Fitting a nanobody to a DUF3828 protein

A protein surface that mixes aromatic rings, charged side chains and exposed backbone poses an awkward chemical problem. Covering the rings is favorable, but each polar group buried along the way loses its water and needs a new partner. We take up this problem with a nanobody and a DUF3828 domain-containing protein from Parashewanella.

The target sequence, possibly one domain of that protein, is: MRWISIFVVFLICACSPDKESTIFNPNNPEYAAYHFLKALYIDQSVTETQKFSGHDLKQLLKHYHIASAVQRHVLNLPLHDVQLEVQEIDIDFFRKMDGEVKIRMKMTGTRNDRPWFDTRLLAVNKENNKWLVTKIIFDQR

The starting nanobody is: EVQLVESGGGLVQAGGSLRLSCVASGITIKNDYMAWYRQPPGNERDWVATITTGSTYYADSVKGRFTVSRDNAKNTLYLQMNSLEPEDTATYYCWDFDNNIWGQGTLVTVSS

Folding the sequences together gives this model.
Amino acid sequence: MRWISIFVVFLICACSPDKESTIFNPNNPEYAAYHFLKALYIDQSVTETQKFSGHDLKQLLKHYHIASAVQRHVLNLPLHDVQLEVQEIDIDFFRKMDGEVKIRMKMTGTRNDRPWFDTRLLAVNKENNKWLVTKIIFDQR
Amino acid sequence: EVQLVESGGGLVQAGGSLRLSCVASGITIKNDYMAWYRQPPGNERDWVATITTGSTYYADSVKGRFTVSRDNAKNTLYLQMNSLEPEDTATYYCWDFDNNIWGQGTLVTVSS
Repeated sequence: MRWISIFVVFLICACSPDKESTIFNPNNPEYAAYHFLKALYIDQSVTETQKFSGHDLKQLLKHYHIASAVQRHVLNLPLHDVQLEVQEIDIDFFRKMDGEVKIRMKMTGTRNDRPWFDTRLLAVNKENNKWLVTKIIFDQR
Repeated sequence: EVQLVESGGGLVQAGGSLRLSCVASGITIKNDYMAWYRQPPGNERDWVATITTGSTYYADSVKGRFTVSRDNAKNTLYLQMNSLEPEDTATYYCWDFDNNIWGQGTLVTVSS
């Protein structure tokens, strides 16, 4: 009875398509959000982060040489050992903005040697038919 | 003049192999984020593969069969396509994300 109820069948039934491909396709808005944060927190390169930034945000980032400074002053979230996950893609069908998509990114890692979990809401727009991060939106609380 | 030029397309039997080239001029593609896309006849352009500064990524339909690579000395992006299937028939395009430049495409036809 116990080995029959191993429930392995239920775990295997989750044969949905691999969602990882959505963040590696440059035509998806979440690609820009994911790779912006990956460049900043994992690659720790301000130059690489600029590749995923819209014009105004890129100009702001050019004032920084060190990724940790951008983390503190632009994202207000210094983290180490970071993992990133697309939590939500917010397309407002009733308030259709000019192609703006808001991507909620879950960010986990360590801050001051303690586990830390936070989110950042990134506005992503097409500029010259390329998805780019244009704004960092802070959640209340 | 800045451009990307694809080549290496052609007619191939199912199970065969092709290597596509994307030669860049007027820009240097070293460390650029680049991608391959394909457009099957009468369909939308689909993502195939992405190369970043240190990593490669693939659509599920081509994973294990296709390999993207870059030769910085030749300023050229490659797509090695193995175990080709009729569903791989398409015009293949390269894209430089950093410079936002597309190639003109090269046609691949896979016969059964």

All structures here are predicted, and all effects on binding are computed from them rather than measured. Residues are numbered sequentially along each chain, not by an antibody scheme. Mutations are always in the nanobody, and each design is built on and compared with the template, the best sequence so far. The first template is the starting nanobody, which the model cannot place on the target with confidence.

We begin with Y33I in CDR1 and W95V in CDR3, which together are predicted to destabilize the complex. Both replace a large aromatic side chain with a smaller branched one, leaving less surface to bury. Neither sequence has a dependable binding position, however, so we cannot point to a lost contact.

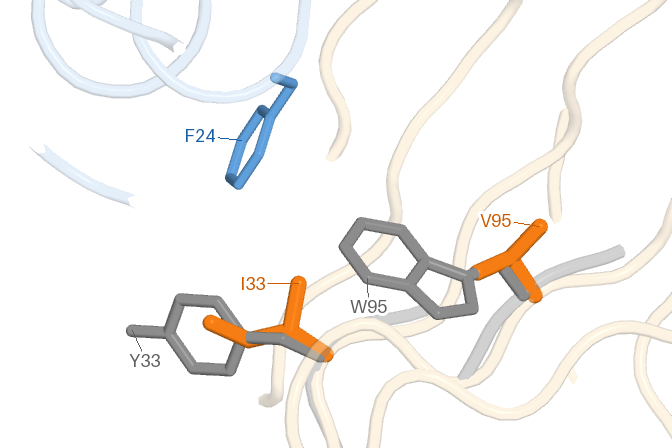
Y33I and W95V are shown with target F24 and the old binder laid onto the new pose, with old side chains gray, new ones orange and target residues blue. The close-ups each come from a single predicted structure, whose polar contacts are dashed; the text follows the consensus of the predictions, so the two can differ.

Next come T50E in CDR2 and N100L in CDR3, and the prediction is worse than for the template. One adds a charge, and the other removes a side chain's ability to form hydrogen bonds. The placement remains uncertain, so contacts offer no explanation.

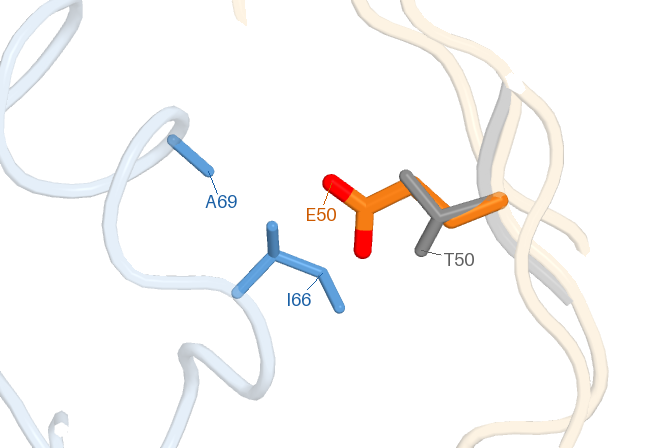
T50E is shown with target I66 and A69, the old binder laid onto the new pose.

The form carrying T53S in CDR2 and N100E is expected to perform worse against the target. Serine keeps threonine's hydroxyl without its methyl group, while glutamate puts an acid in place of a neutral amide. Again no reliable interface emerges.

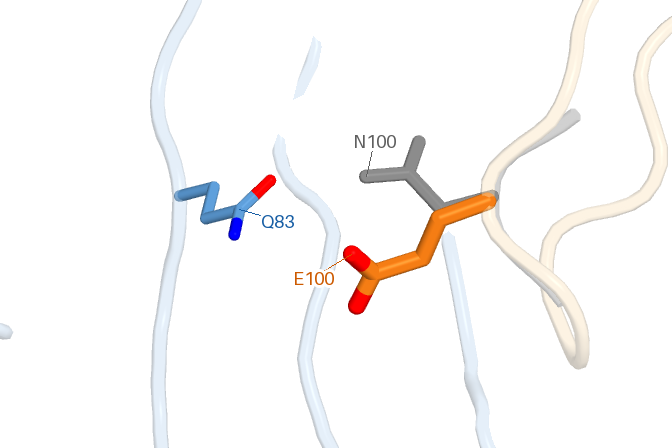
N100E is shown with target Q83, the old binder laid onto the new pose.

According to the model, Y33F with N100S probably impairs recognition. These are modest changes, the removal of a ring hydroxyl and the shortening of a polar side chain. Without a settled complex, we cannot say which matters.

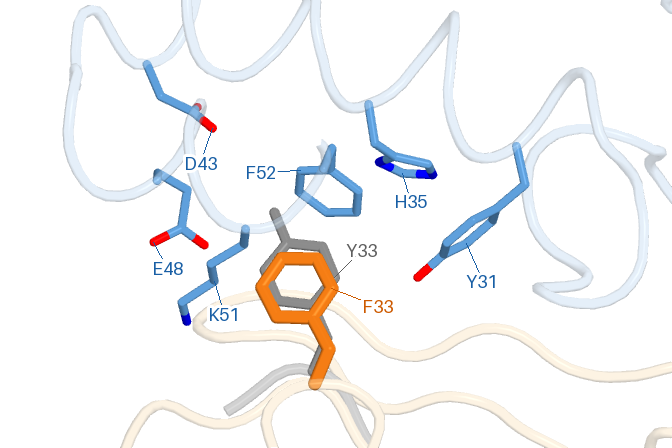
Y33F is shown with target Y31, H35, D43, E48, K51 and F52.

There is reason to expect that T53D with the CDR3 mutation F97L makes binding weaker. CDR2 gains a negative charge and CDR3 trades a flat ring for an aliphatic group, but the nanobody still finds no definite place to sit.

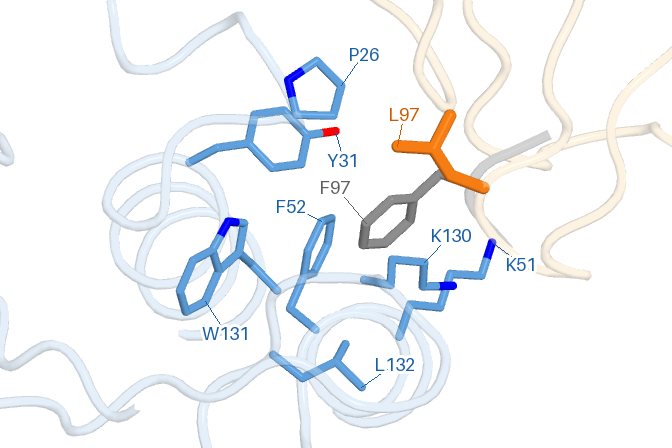
F97L is shown with target residues including P26, Y31, F52 and K130.

D32N, alone in CDR1, is predicted to make the complex less stable. It removes a negative charge while nearly preserving shape. That might cost an electrostatic attraction, though the structures are too uncertain to show it.

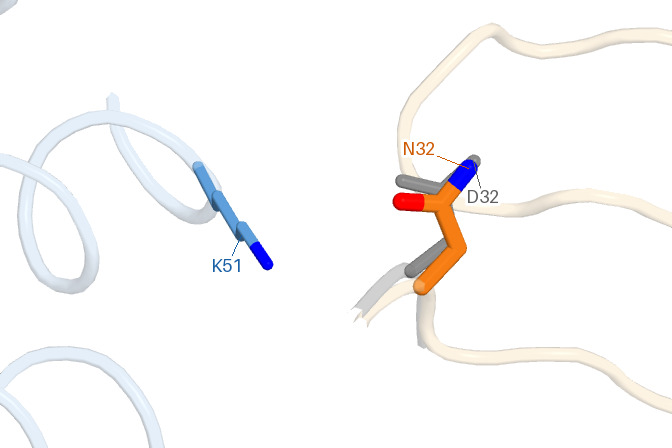
D32N is shown with target K51.

With W95Y and F97V, the computed result falls below the template's. Both CDR3 side chains shrink, and only one stays aromatic. There is still no trustworthy interface to interpret.

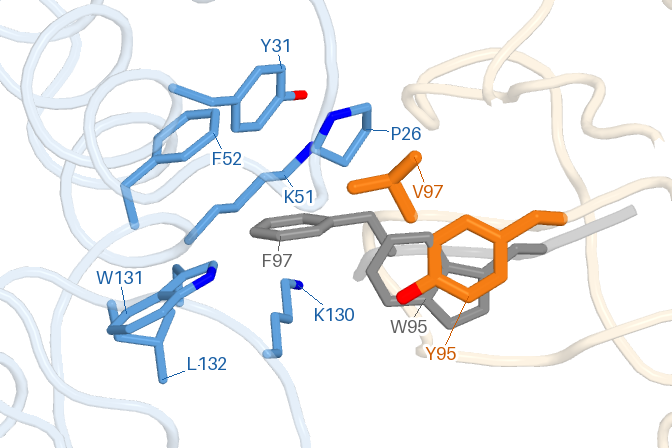
F97V and W95Y are shown with target residues including P26, Y31, F52 and K130.

The T53K form is modelled as performing worse than the template. Serine, aspartate and now lysine at this position have all left the placement unresolved, so we learn no charge preference from them. The starting sequence remains the template.

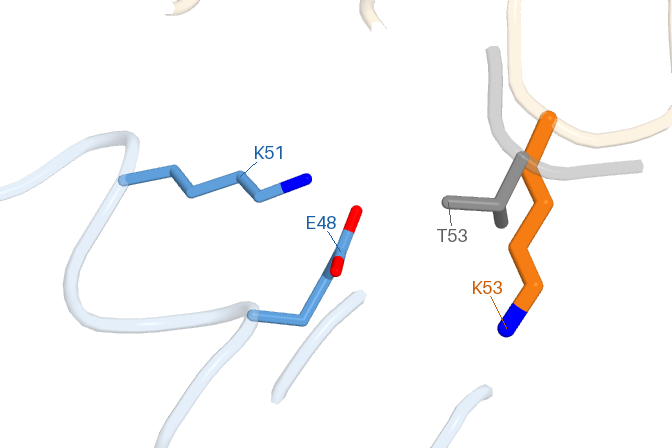
T53K is shown with target E48 and K51.

N31R in CDR1 with Y57H in CDR2 probably enhances recognition greatly, according to the model. A confident complex now appears, with the nanobody's H57 resting against the target's F24, while the nanobody's R31 makes no consistent contact. Histidine is smaller and more polar than tyrosine and may fit better beside that phenyl ring, although this design alone cannot separate the mutations. Both are carried into the new template.

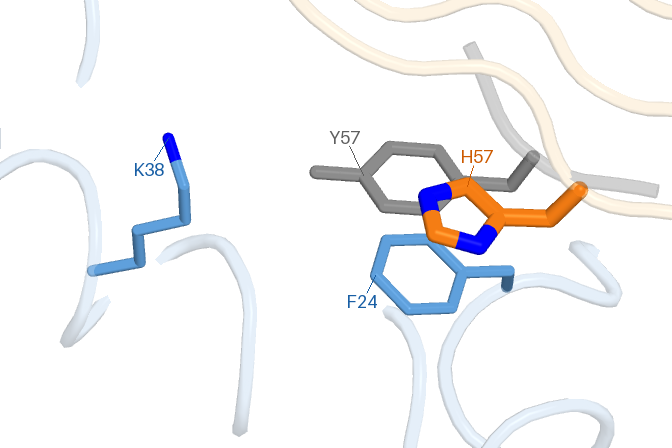
Y57H is shown with target F24 and K38.

We can expect T50F, in CDR2, to make binding much weaker. In the template, the nanobody's T50 forms a hydrogen bond to the backbone of target F24, and with phenylalanine the complex is no longer reliably predicted. The likely reason is that a bulky ring cannot supply the hydroxyl's bond and crowds a close approach. A hydrophobic residue on the target may still need a polar partner for its backbone.

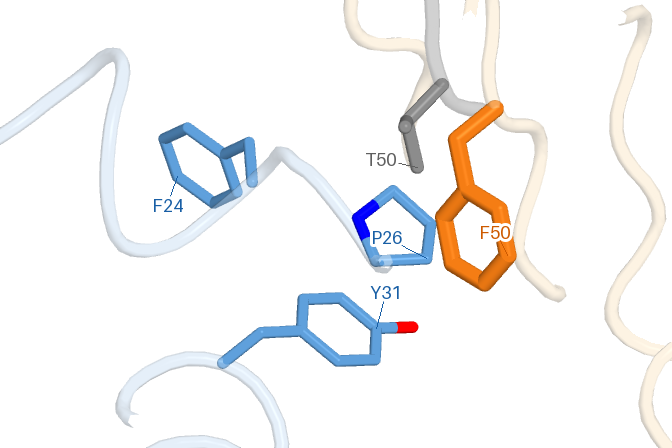
T50F is shown with target F24, P26 and Y31.

Y58F, also in CDR2, is predicted to stabilize the complex. The tyrosine has no persistent contact with the target, whereas the phenylalanine just grazes target E20 and S21. Losing the hydroxyl may ease the approach at this edge, but such light contact does not really explain the gain. F58 joins the template.

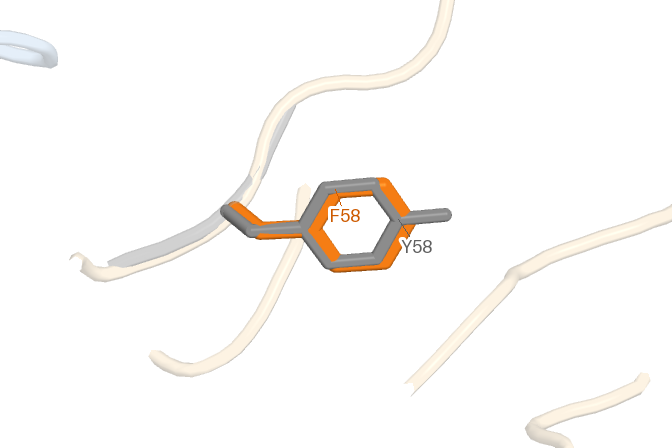
Y58F is shown with no target residue near enough to be drawn.

For H57Y with F58Y, the prediction is far worse than for the template. The nanobody's contacts with target F24, E20 and S21 give way to an uncertain placement. This sequence is simply the start plus N31R, so the arginine is not sufficient. It also differs from the earlier N31R and Y57H design only at position 57, which isolates histidine as important there.

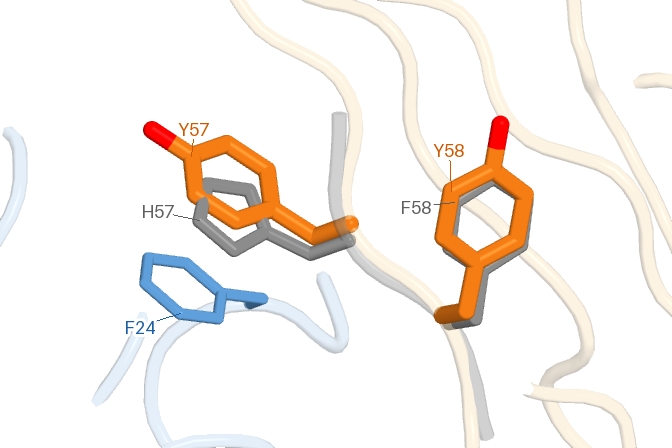
H57Y and F58Y are shown with target F24.

The form with T52S in CDR2 and F97V is expected to perform far worse. The nanobody's T52 lies against target F24, but serine makes no lasting contact, perhaps for want of the methyl group. The nanobody's F97 touches target Y31, F52 and K130. Valine keeps Y31 and the backbone hydrogen bond to K130 and picks up P26, but no longer reaches F52.

The change spreads through the interface. The nanobody's Y33 loses its hydrogen bond to target H35, and its W47 leaves target P26. Its Y37 shifts its hydrogen bonding from target N27 to N25 and the N27 backbone, and its D98 gains a backbone bond to target K130. These new bonds apparently do not repay the losses, which we cannot assign to either mutation alone.

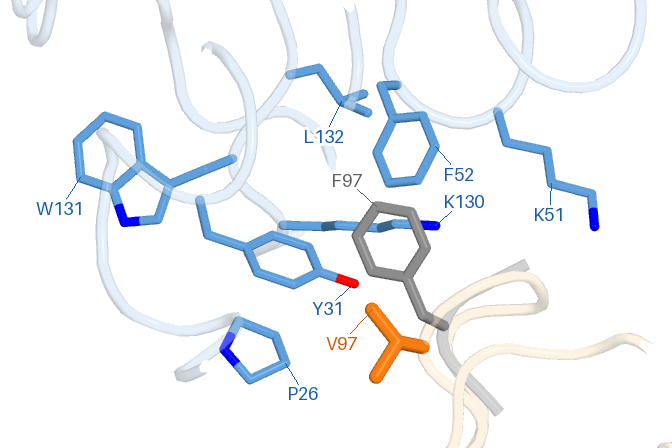
F97V is shown with target residues including P26, Y31, F52 and K130.

In the model, T52L with H57I probably impairs recognition. Both new side chains still lie against target F24, so touching this ring with something hydrophobic is not enough to match the template. The nanobody's R31 also comes close to target K51. Repulsion between these positive charges may contribute, as may a poorer fit around the ring.

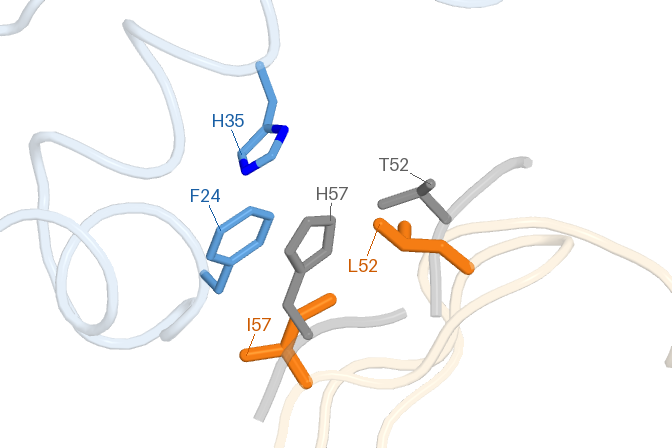
H57I and T52L are shown with target F24 and H35.

There are grounds to expect that F97Q with D98G, both in CDR3, makes binding stronger. Glutamine retains phenylalanine's contact with target Y31 and F52 and its backbone hydrogen bond to K130. It also adds hydrogen bonds to target Y31 and the backbone of K51. A side chain that both spans the rings and satisfies nearby polar groups plausibly suits this spot.

Meanwhile, the nanobody's D98 gives up its packing and salt bridge with target K51, and glycine only brushes K51 and K130. The nanobody's D32 takes over the salt bridge, and its Y37 settles against target P26. Glycine may give the loop freedom to adjust, but the gain belongs to the pair, and both enter the template.

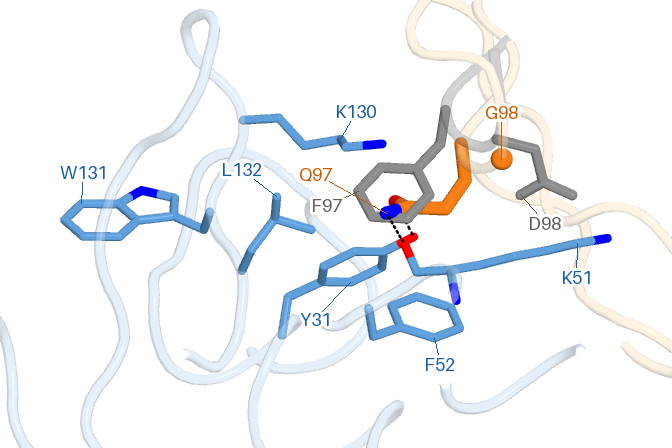
F97Q and D98G are shown with target residues including Y31, K51, F52 and K130.

H57L with N100S is predicted to destabilize the complex severely. In the template, the nanobody's H57 meets target F24, while its N100 bonds to the backbone of target N128 and lies along K130. The mutant has no dependable placement. Leucine may fit the ring poorly and serine may be too short, but either change could be responsible, and neither is kept.

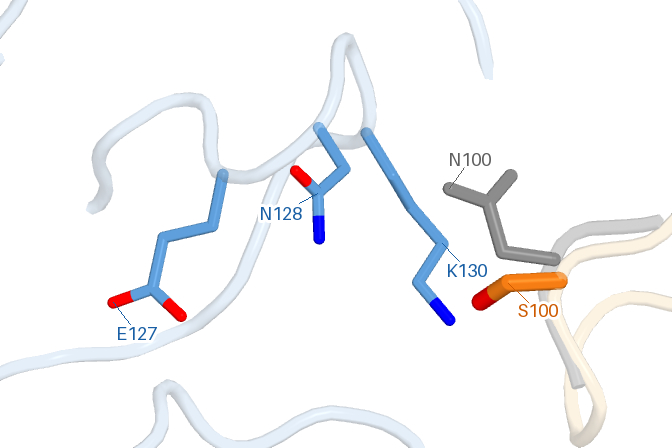
N100S is shown with target E127, N128 and K130, the variant laid onto the earlier design's pose.

The best design therefore carries N31R, Y57H, Y58F, F97Q and D98G. It has a confidently modelled interface and is predicted to bind far better than the start.

Its sequence is: EVQLVESGGGLVQAGGSLRLSCVASGITIKRDYMAWYRQPPGNERDWVATITTGSTHFADSVKGRFTVSRDNAKNTLYLQMNSLEPEDTATYYCWDQGNNIWGQGTLVTVSS

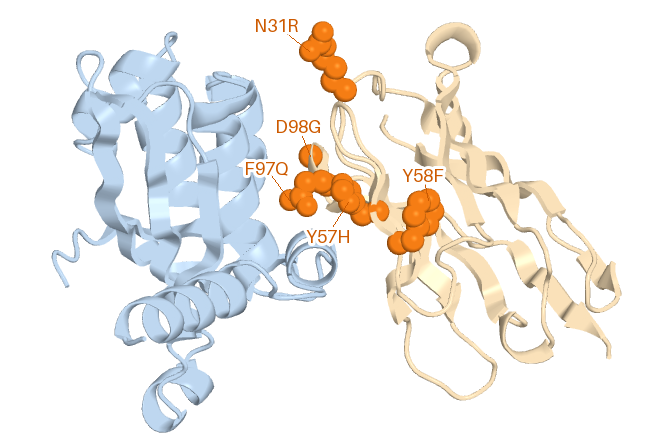
The whole final complex is shown with the target pale blue, the binder pale orange and the side chains that differ from the start as orange spheres.

What does this target want? Around its F24, the predictions favor histidine at nanobody position 57 and threonines at 50 and 52, one bonding to the backbone and the other meeting the ring. Phenylalanine is preferred to tyrosine at 58. The nanobody's aromatic W47, Y37 and W95 cover the target's stretch from F24 to N27, and its Y33 lies against target Y31, H35 and F52 while bonding to H35. These residues describe the modelled interface, but none was varied alone.

Along target Y31, K51, F52 and K130, the predictions favor glutamine at nanobody position 97 paired with glycine at 98, with the acidic D32 answering K51 and the amide of N100 reaching the target's N128 backbone. They argue against a bulky ring at 50 or tyrosine at 57 and, less certainly because the changes came in pairs, against aliphatic residues at 57 or shrinking 52 and 97. Overall, they favor close packing against the target's rings, with polar partners for the groups beside them.